How could a small protein hold a surface that mixed exposed aromatic rings with charges of both signs? That was the problem posed by this site on bacterial (d)CMP kinase. Covering a ring can release ordered water, but covering a charge is costly unless a partner takes the water's place.

The target sequence was: MVDLPNIKNITISGRIGSGATTLAKKLSEVLGWEMLDGGGLFRQLEKEQGFDINKSDSRPDHFDLQYEEMVKKNLREKKHQIIQSHLAGFDAREIEGVFKVLVICEGEDGNDKTEIRVDRIVNRDKVSVEEAKNEIKQREEEHLKKFRRLYANNDESWVYWDKKYYDLVINTYPHNQEETLKIALEKMGYKG

The starting design, a 64-residue minibinder, was: MREIWKQFSKEEFFALRRALESRLERARDRGDDEAADVYRRALRKVLRGMKDVLGIDYSPFYDV

Folding the sequences together gives this model.
Amino acid sequence: MVDLPNIKNITISGRIGSGATTLAKKLSEVLGWEMLDGGGLFRQLEKEQGFDINKSDSRPDHFDLQYEEMVKKNLREKKHQIIQSHLAGFDAREIEGVFKVLVICEGEDGNDKTEIRVDRIVNRDKVSVEEAKNEIKQREEEHLKKFRRLYANNDESWVYWDKKYYDLVINTYPHNQEETLKIALEKMGYKG
Amino acid sequence: MREIWKQFSKEEFFALRRALESRLERARDRGDDEAADVYRRALRKVLRGMKDVLGIDYSPFYDV
Repeated sequence: MVDLPNIKNITISGRIGSGATTLAKKLSEVLGWEMLDGGGLFRQLEKEQGFDINKSDSRPDHFDLQYEEMVKKNLREKKHQIIQSHLAGFDAREIEGVFKVLVICEGEDGNDKTEIRVDRIVNRDKVSVEEAKNEIKQREEEHLKKFRRLYANNDESWVYWDKKYYDLVINTYPHNQEETLKIALEKMGYKG
Repeated sequence: MREIWKQFSKEEFFALRRALESRLERARDRGDDEAADVYRRALRKVLRGMKDVLGIDYSPFYDV
């Protein structure tokens, strides 16, 4: 298990298909830190809160709020965790010792390479280009609408991938997985 | 497609979600990427069904 200077925990966030999960897995392998993705965090919520969501109140927004509070609790109280979640960097904005990474997929003009993210989903999910395209746009819009309502006062300009929330922005379009991992490790002060 | 999901109760949706999560975790632990991909795609469809039928949107929590 590798210690990093002034970093207790890492968050990895990114838009659908950006490569965030791949980077998080590679960092976990190199550092020996535990990786928790959204599903793993949701299972932790179910166990640690002492309730079964199937038998609890079916108010989904309540569980959304509990989920993000649990993420913040983990980041405050635990060490050597890599948390990969849409809102984890935003959650950590006032928490010390968290290195916040945003993974993007942008061209030289700074515009999102949506077609590249679509192709990644096509290859990953074995779906048509049309299905992947609709899925990415629809899910992203629906997630943003919910997040804005819950966490951003319905501000339609707010996005969780606003670069101001992050210590490092890594672009997976011009860089392969080895290059993105190397950049992240260097910025974190890794000496191995 | 949507019509078959309407036949599922809340309890049945949650049972499917948990079963697929368990299978996905086990497949990943043993390095069976092909099985894991199948379980992940099935989980994504169940989560969509829960949203469409029950109004419960857990999709933001999962990378599926």

All structures and binding changes described here were computed predictions, not experimental observations. The binder met the target with its second and third helices and its C-terminal loop, and each mutation was made on the running best.

## Round 1: F61Y

We began in the binder's loop with F61Y. Phe61 lay against the target's Phe42, Asp64 and Tyr67, with a backbone hydrogen bond to Gly39. Following the mutation, the binder was predicted to bind about as tightly as the starting design, which remained the running best.

Tyr61 hydrogen-bonded to target Asp64 and exchanged contact with Phe42 for Phe63. The gains and losses may have cancelled.

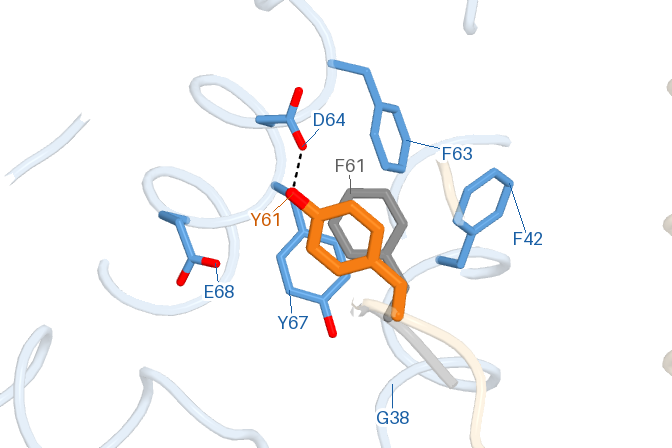
F61Y is shown with the old side chain gray, the new one orange, and target residues including Phe42, Asp64 and Tyr67 blue. The close-ups each come from a single predicted structure, whose polar contacts are dashed; the text goes by what most predictions agree on, which may be fewer bonds.

## Round 2: D63T

D63T removed a charge from the loop, where Asp63 had a salt bridge to target Arg124 and a hydrogen bond to target Thr21. With threonine adopted, the target was expected to be held about equally tightly, so the running best stood.

Thr63 instead touched and hydrogen-bonded to target Gln84, which plausibly made up for the lost partners.

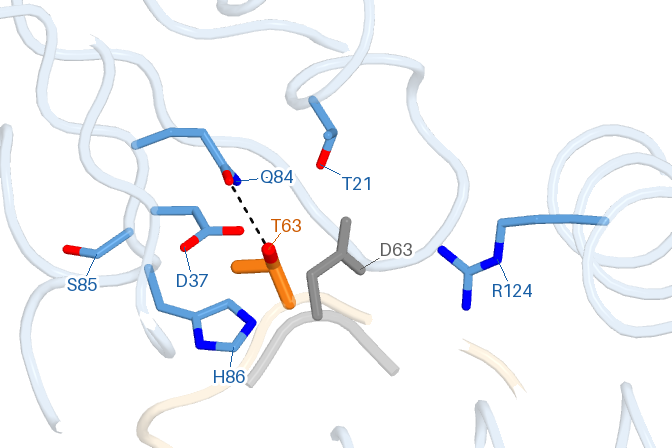
D63T is shown with target Thr21, Gln84 and Arg124.

## Round 3: D57Y

D57Y put a ring in place of the binder's Asp57, a loop residue whose backbone hydrogen-bonded to target Lys146. Compared with the running best, this variant showed a large loss of predicted affinity and was dropped.

It could not be placed reliably on the target, so no contacts explained the loss. Aspartate often stabilizes turns, and perhaps helped shape this loop.

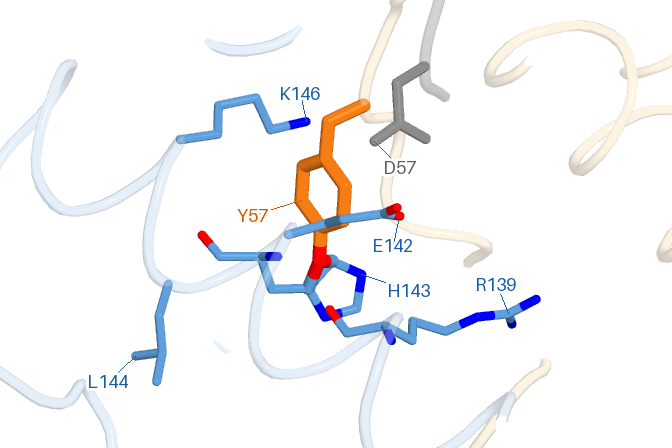
D57Y is shown with target Glu142, His143 and Lys146.

## Round 4: Y58L

One step along the loop, Y58L replaced a tyrosine that rested on target Phe42. Following this mutation, the binder was predicted to bind far more tightly, and it became the running best.

Leu58 reached both Phe42 and Phe63 of the target, and the binder's Phe14 now met the same two rings. A compact, branched side chain without a hydroxyl probably let helix and loop close around this hydrophobic patch together.

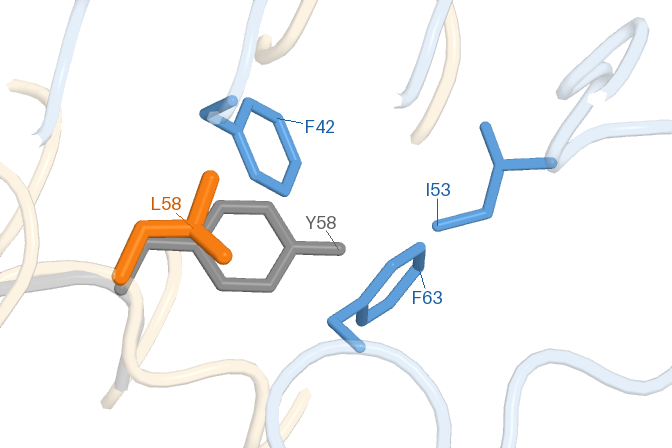
Y58L is shown with target Phe42, Ile53 and Phe63.

## Round 5: D63T

D63T was then tried alongside Leu58. Here the binder's Asp63 had just its salt bridge to target Arg124. With threonine in place, the target was expected to be held more weakly, and aspartate stayed.

Thr63 made a backbone hydrogen bond to target Arg124, but did not engage Gln84 as in round 2. The lost charge pair apparently went uncompensated this time, a reminder that a mutation's effect can depend on its background.

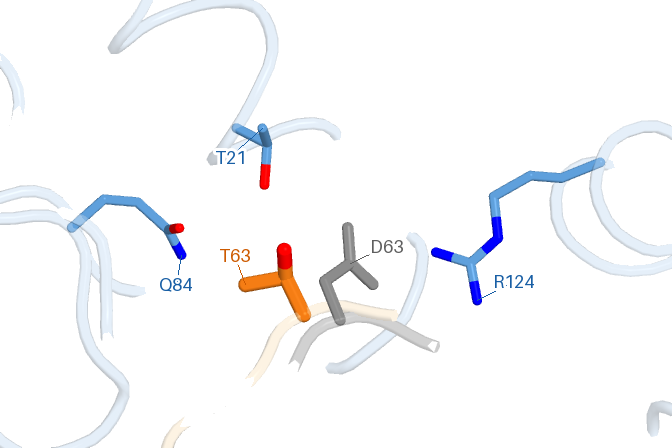
D63T is shown near target Thr21, Gln84 and Arg124.

## Round 6: P60L

P60L changed the loop proline that sat against target His143 and Phe147. Relative to the running best, the variant showed a loss of computed affinity and was set aside.

Leu60 touched the same two residues, but the binder's Asp57 lost its hold on target Lys146. Because proline restricts the backbone, it may have been positioning its neighbours as well as making contacts of its own.

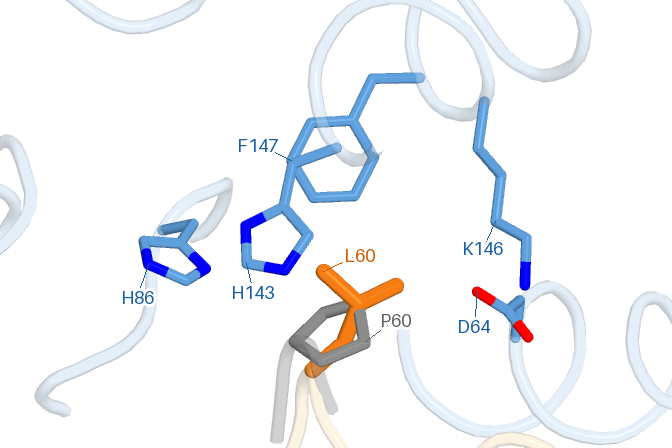
P60L is shown with target His143, Lys146 and Phe147.

## Round 7: R48I

In the binder's third helix, R48I replaced an arginine that formed a salt bridge with target Glu135. After the mutation, predicted binding was about as tight as before, and the running best was unchanged.

Ile48 made no lasting contact with the target. The bridge may have been worth little, as is common where water competes for the charges, or its loss was offset as binder Arg44 moved away from the like-charged target Arg124.

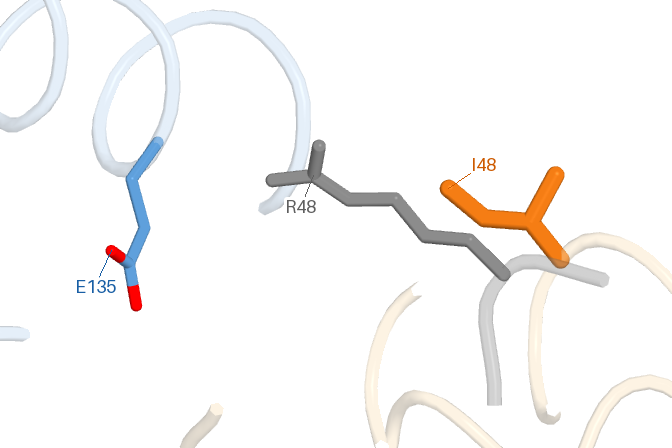
R48I is shown with target Glu135.

## Round 8: L58M

L58M exchanged the loop leucine, which contacted target Phe42 and Phe63, for an unbranched side chain. With methionine adopted, the target was predicted to be held more weakly, so Leu58 was kept.

Met58 touched only Phe42, and the binder's Phe14 lost contact with that ring. Like tyrosine, methionine missed target Phe63, suggesting that a shape spanning both rings mattered more than hydrophobicity alone.

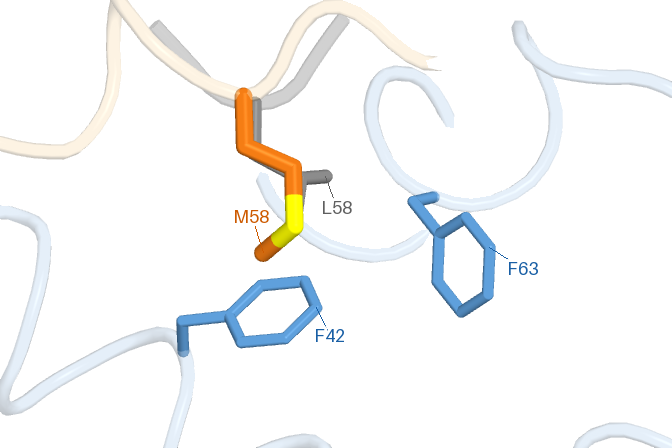
L58M is shown with target Phe42 and Phe63.

## Round 9: E21W

In the binder's second helix, E21W replaced a glutamate that lay along target Arg43 and paired with its charge. Against the running best, the variant showed a large drop in predicted affinity and was discarded.

No dependable bound arrangement emerged, leaving the cause uncertain. Losing the salt bridge and adding a bulky indole could both have contributed.

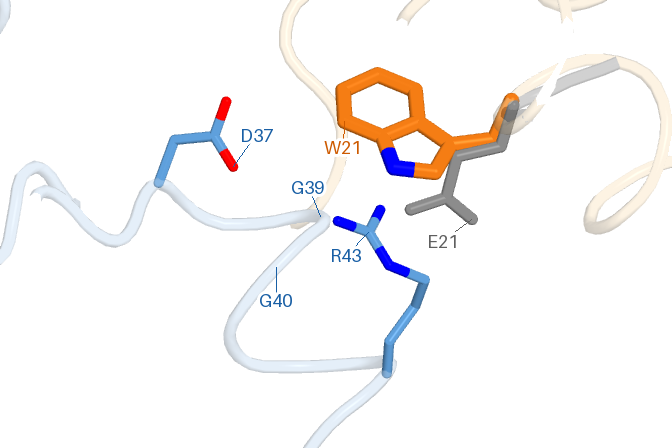
E21W is shown laid onto the earlier design's pose, with target Asp37, Gly39 and Arg43.

## Round 10: K10Y

K10Y altered the same helix, where Lys10 leaned on target Ile53 and hydrogen-bonded to its backbone. Following the mutation, the binder was expected to bind about as tightly as the running best, which was retained.

Tyr10 lay against target Lys55, and binder Glu11 formed a salt bridge with that lysine, while binder Phe14 left target Ile53. It looked like an even trade.

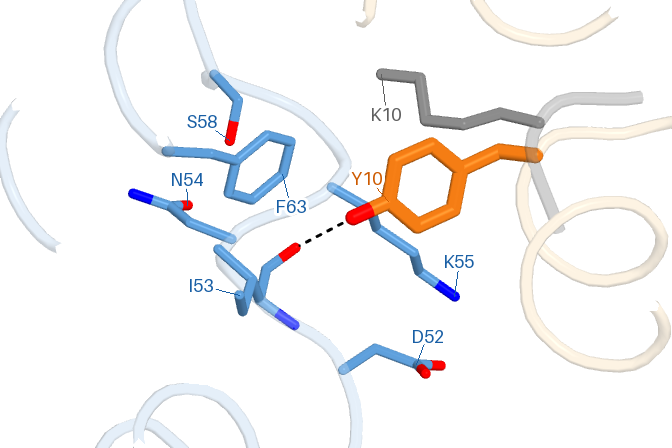
K10Y is shown with target Ile53, Asn54 and Lys55.

## Round 11: D37A

D37A trimmed the binder's Asp37, a third-helix residue that only grazed target Arg124 and Asp125. With alanine adopted, the target was predicted to be held more tightly. This design, carrying Y58L/D37A, became the running best.

Ala37 settled against target Asp125 and Lys126, and binder Arg41 gained a hydrogen bond to the Asp125 backbone and contact with target Val127. Elsewhere, binder Arg28 paired with the target's own Asp37. Removing a negative charge near Asp125 probably allowed a closer approach, and alanine may also have steadied the helix.

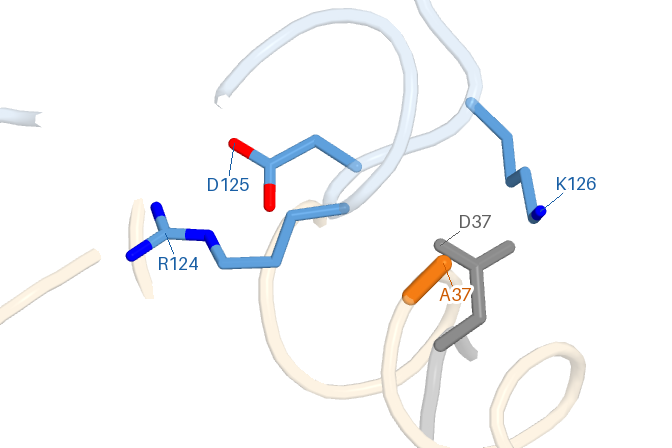
D37A is shown with target Arg124, Asp125 and Lys126.

## Round 12: R40Y

One helical turn on came R40Y. The binder's Arg40 formed a salt bridge with target Asp125, but also pressed against the positive Arg124 beside it. Compared with the running best, the variant showed essentially no change in computed affinity and was not kept.

Tyr40 rested on target Asp125. Attractions and repulsions had disappeared together, here and at binder Arg44, and may have balanced out.

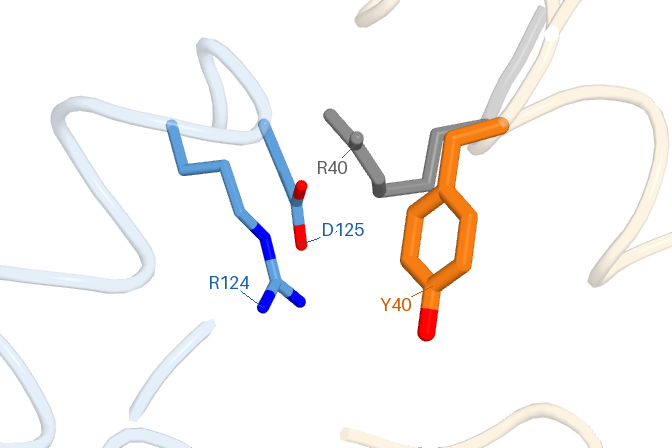
R40Y is shown with target Arg124 and Asp125.

## Round 13: Y62F

Back in the loop, Y62F removed the hydroxyl from Tyr62, which covered target Gly39 and made a backbone hydrogen bond to target Arg139. After this mutation, modelled binding was about as tight as before, and tyrosine stayed.

Phe62 kept both interactions and also touched target Phe42, though some contacts elsewhere lapsed. The hydroxyl seemed to contribute little.

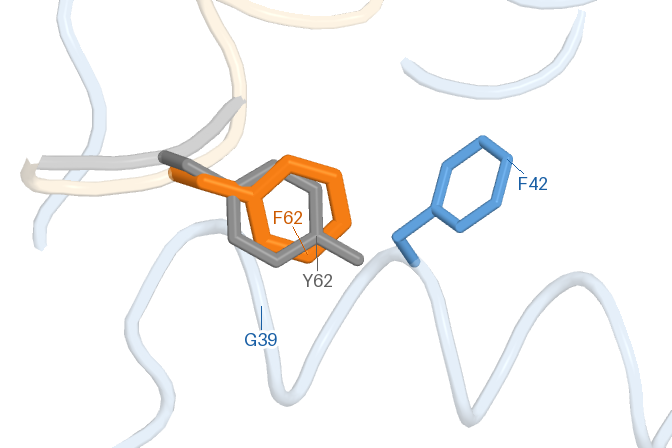
Y62F is shown with target Gly39 and Phe42.

## Round 14: F61Y

F61Y was next made on Y58L/D37A. The binder's Phe61 now nestled among target Gly38, Phe42, Phe63, Asp64 and Tyr67, its backbone bonded to that of Gly39. With tyrosine there, the target was expected to be held more weakly, and the running best stood.

Tyr61 again hydrogen-bonded to target Asp64, but touched neither Phe42 nor Phe63, and its backbone bond shifted to Gly38. In round 1 it had swapped one ring for the other. Giving up both probably cost more than the new bond repaid.

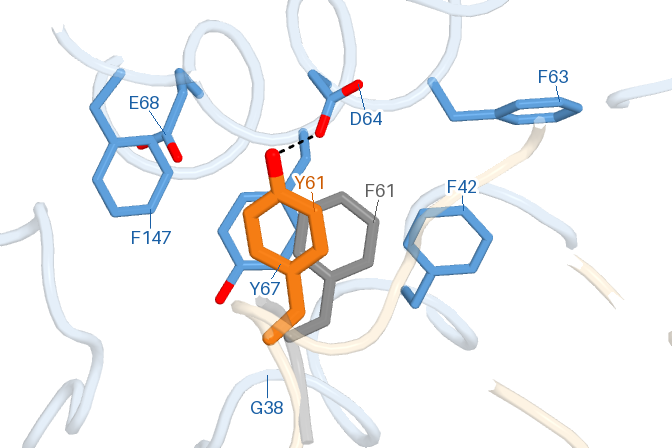
F61Y is shown with target Gly38, Phe42, Phe63 and Asp64.

## Round 15: F61W

F61W put a larger ring where the binder's Phe61 met that same pocket, lined by target Phe42, Phe63 and Tyr67. In comparison to the running best, the variant showed a loss of predicted affinity, so phenylalanine remained.

Trp61 preserved the position's contacts, but other loop residues lost some of theirs: Leu58 with target Phe63, Pro60 with target His86, and Asp57 its packing against target Lys146. The extra bulk likely displaced the surrounding loop.

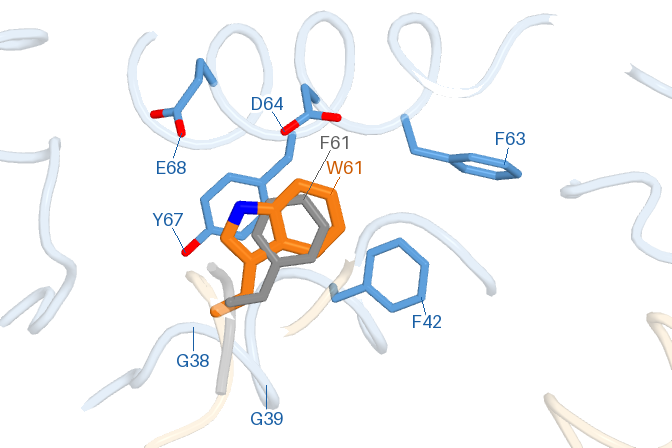
F61W is shown with target Phe42, Phe63 and Tyr67.

## Round 16: S59Q

S59Q lengthened the loop's Ser59, which hydrogen-bonded to target His143. Following the mutation, the binder was predicted to bind about as tightly as the running best, and serine was retained.

Gln59 made a backbone hydrogen bond to target Arg139 instead, so one polar contact apparently stood in for another.

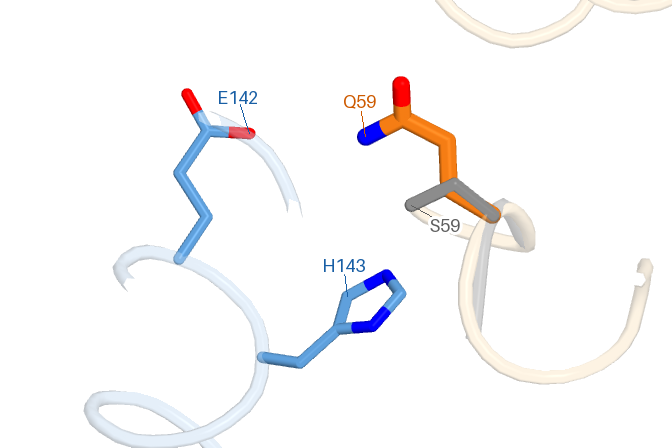
S59Q is shown with target Glu142 and His143.

## Round 17: K10L

K10L removed the charge of the binder's Lys10, which still touched target Ile53 and bonded to its backbone. With leucine adopted, the target was expected to be held about equally tightly, and the running best did not change.

Leu10 kept the contact without the hydrogen bond, and binder Glu11 also reached Ile53. Together with K10Y, this suggested a tolerant position.

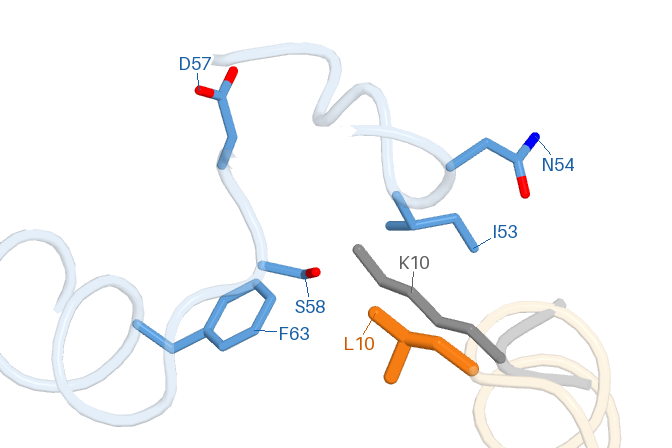
K10L is shown with target Ile53 and Asn54.

## What the predictions favored

The best design overall carried Y58L/D37A, with a confidently modelled interface and far stronger predicted binding than the start.

Its sequence was: MREIWKQFSKEEFFALRRALESRLERARDRGDDEAAAVYRRALRKVLRGMKDVLGIDLSPFYDV

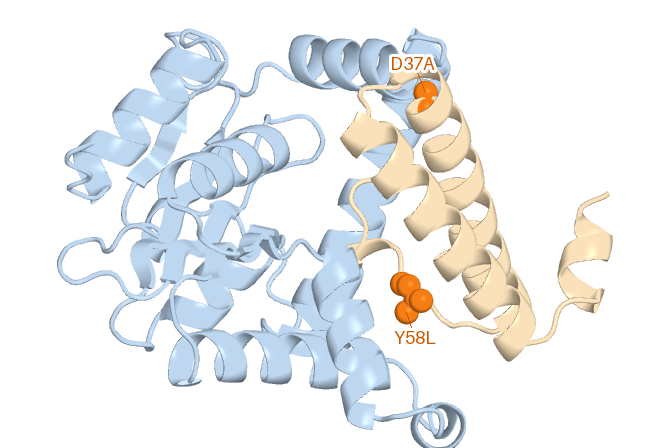
The final complex is shown with the target pale blue, the binder pale orange, and the side chains changed by Y58L/D37A as orange spheres.

So what did this target want? The predictions favored a closely fitted hydrophobic group around its Phe42 and Phe63, supplied by the binder's Leu58 and Phe61 with Phe14 alongside. Leucine did better than tyrosine or methionine at 58, and once the group was assembled, phenylalanine did better than tyrosine or tryptophan at 61.

Around that core, they favored keeping the binder's Asp57 and Pro60, probably for loop shape, and its acidic Glu21 and Asp63 opposite target Arg43 and Arg124. At binder position 37, they preferred a small, neutral side chain facing target Asp125. Binder positions 10, 40, 48, 59 and 62 accepted the substitutions tried, without predicted benefit. The things to avoid were bulky rings at binder positions 21 and 57, a negative charge at 37, and any hydrogen bond bought at the expense of contact with both target phenylalanines.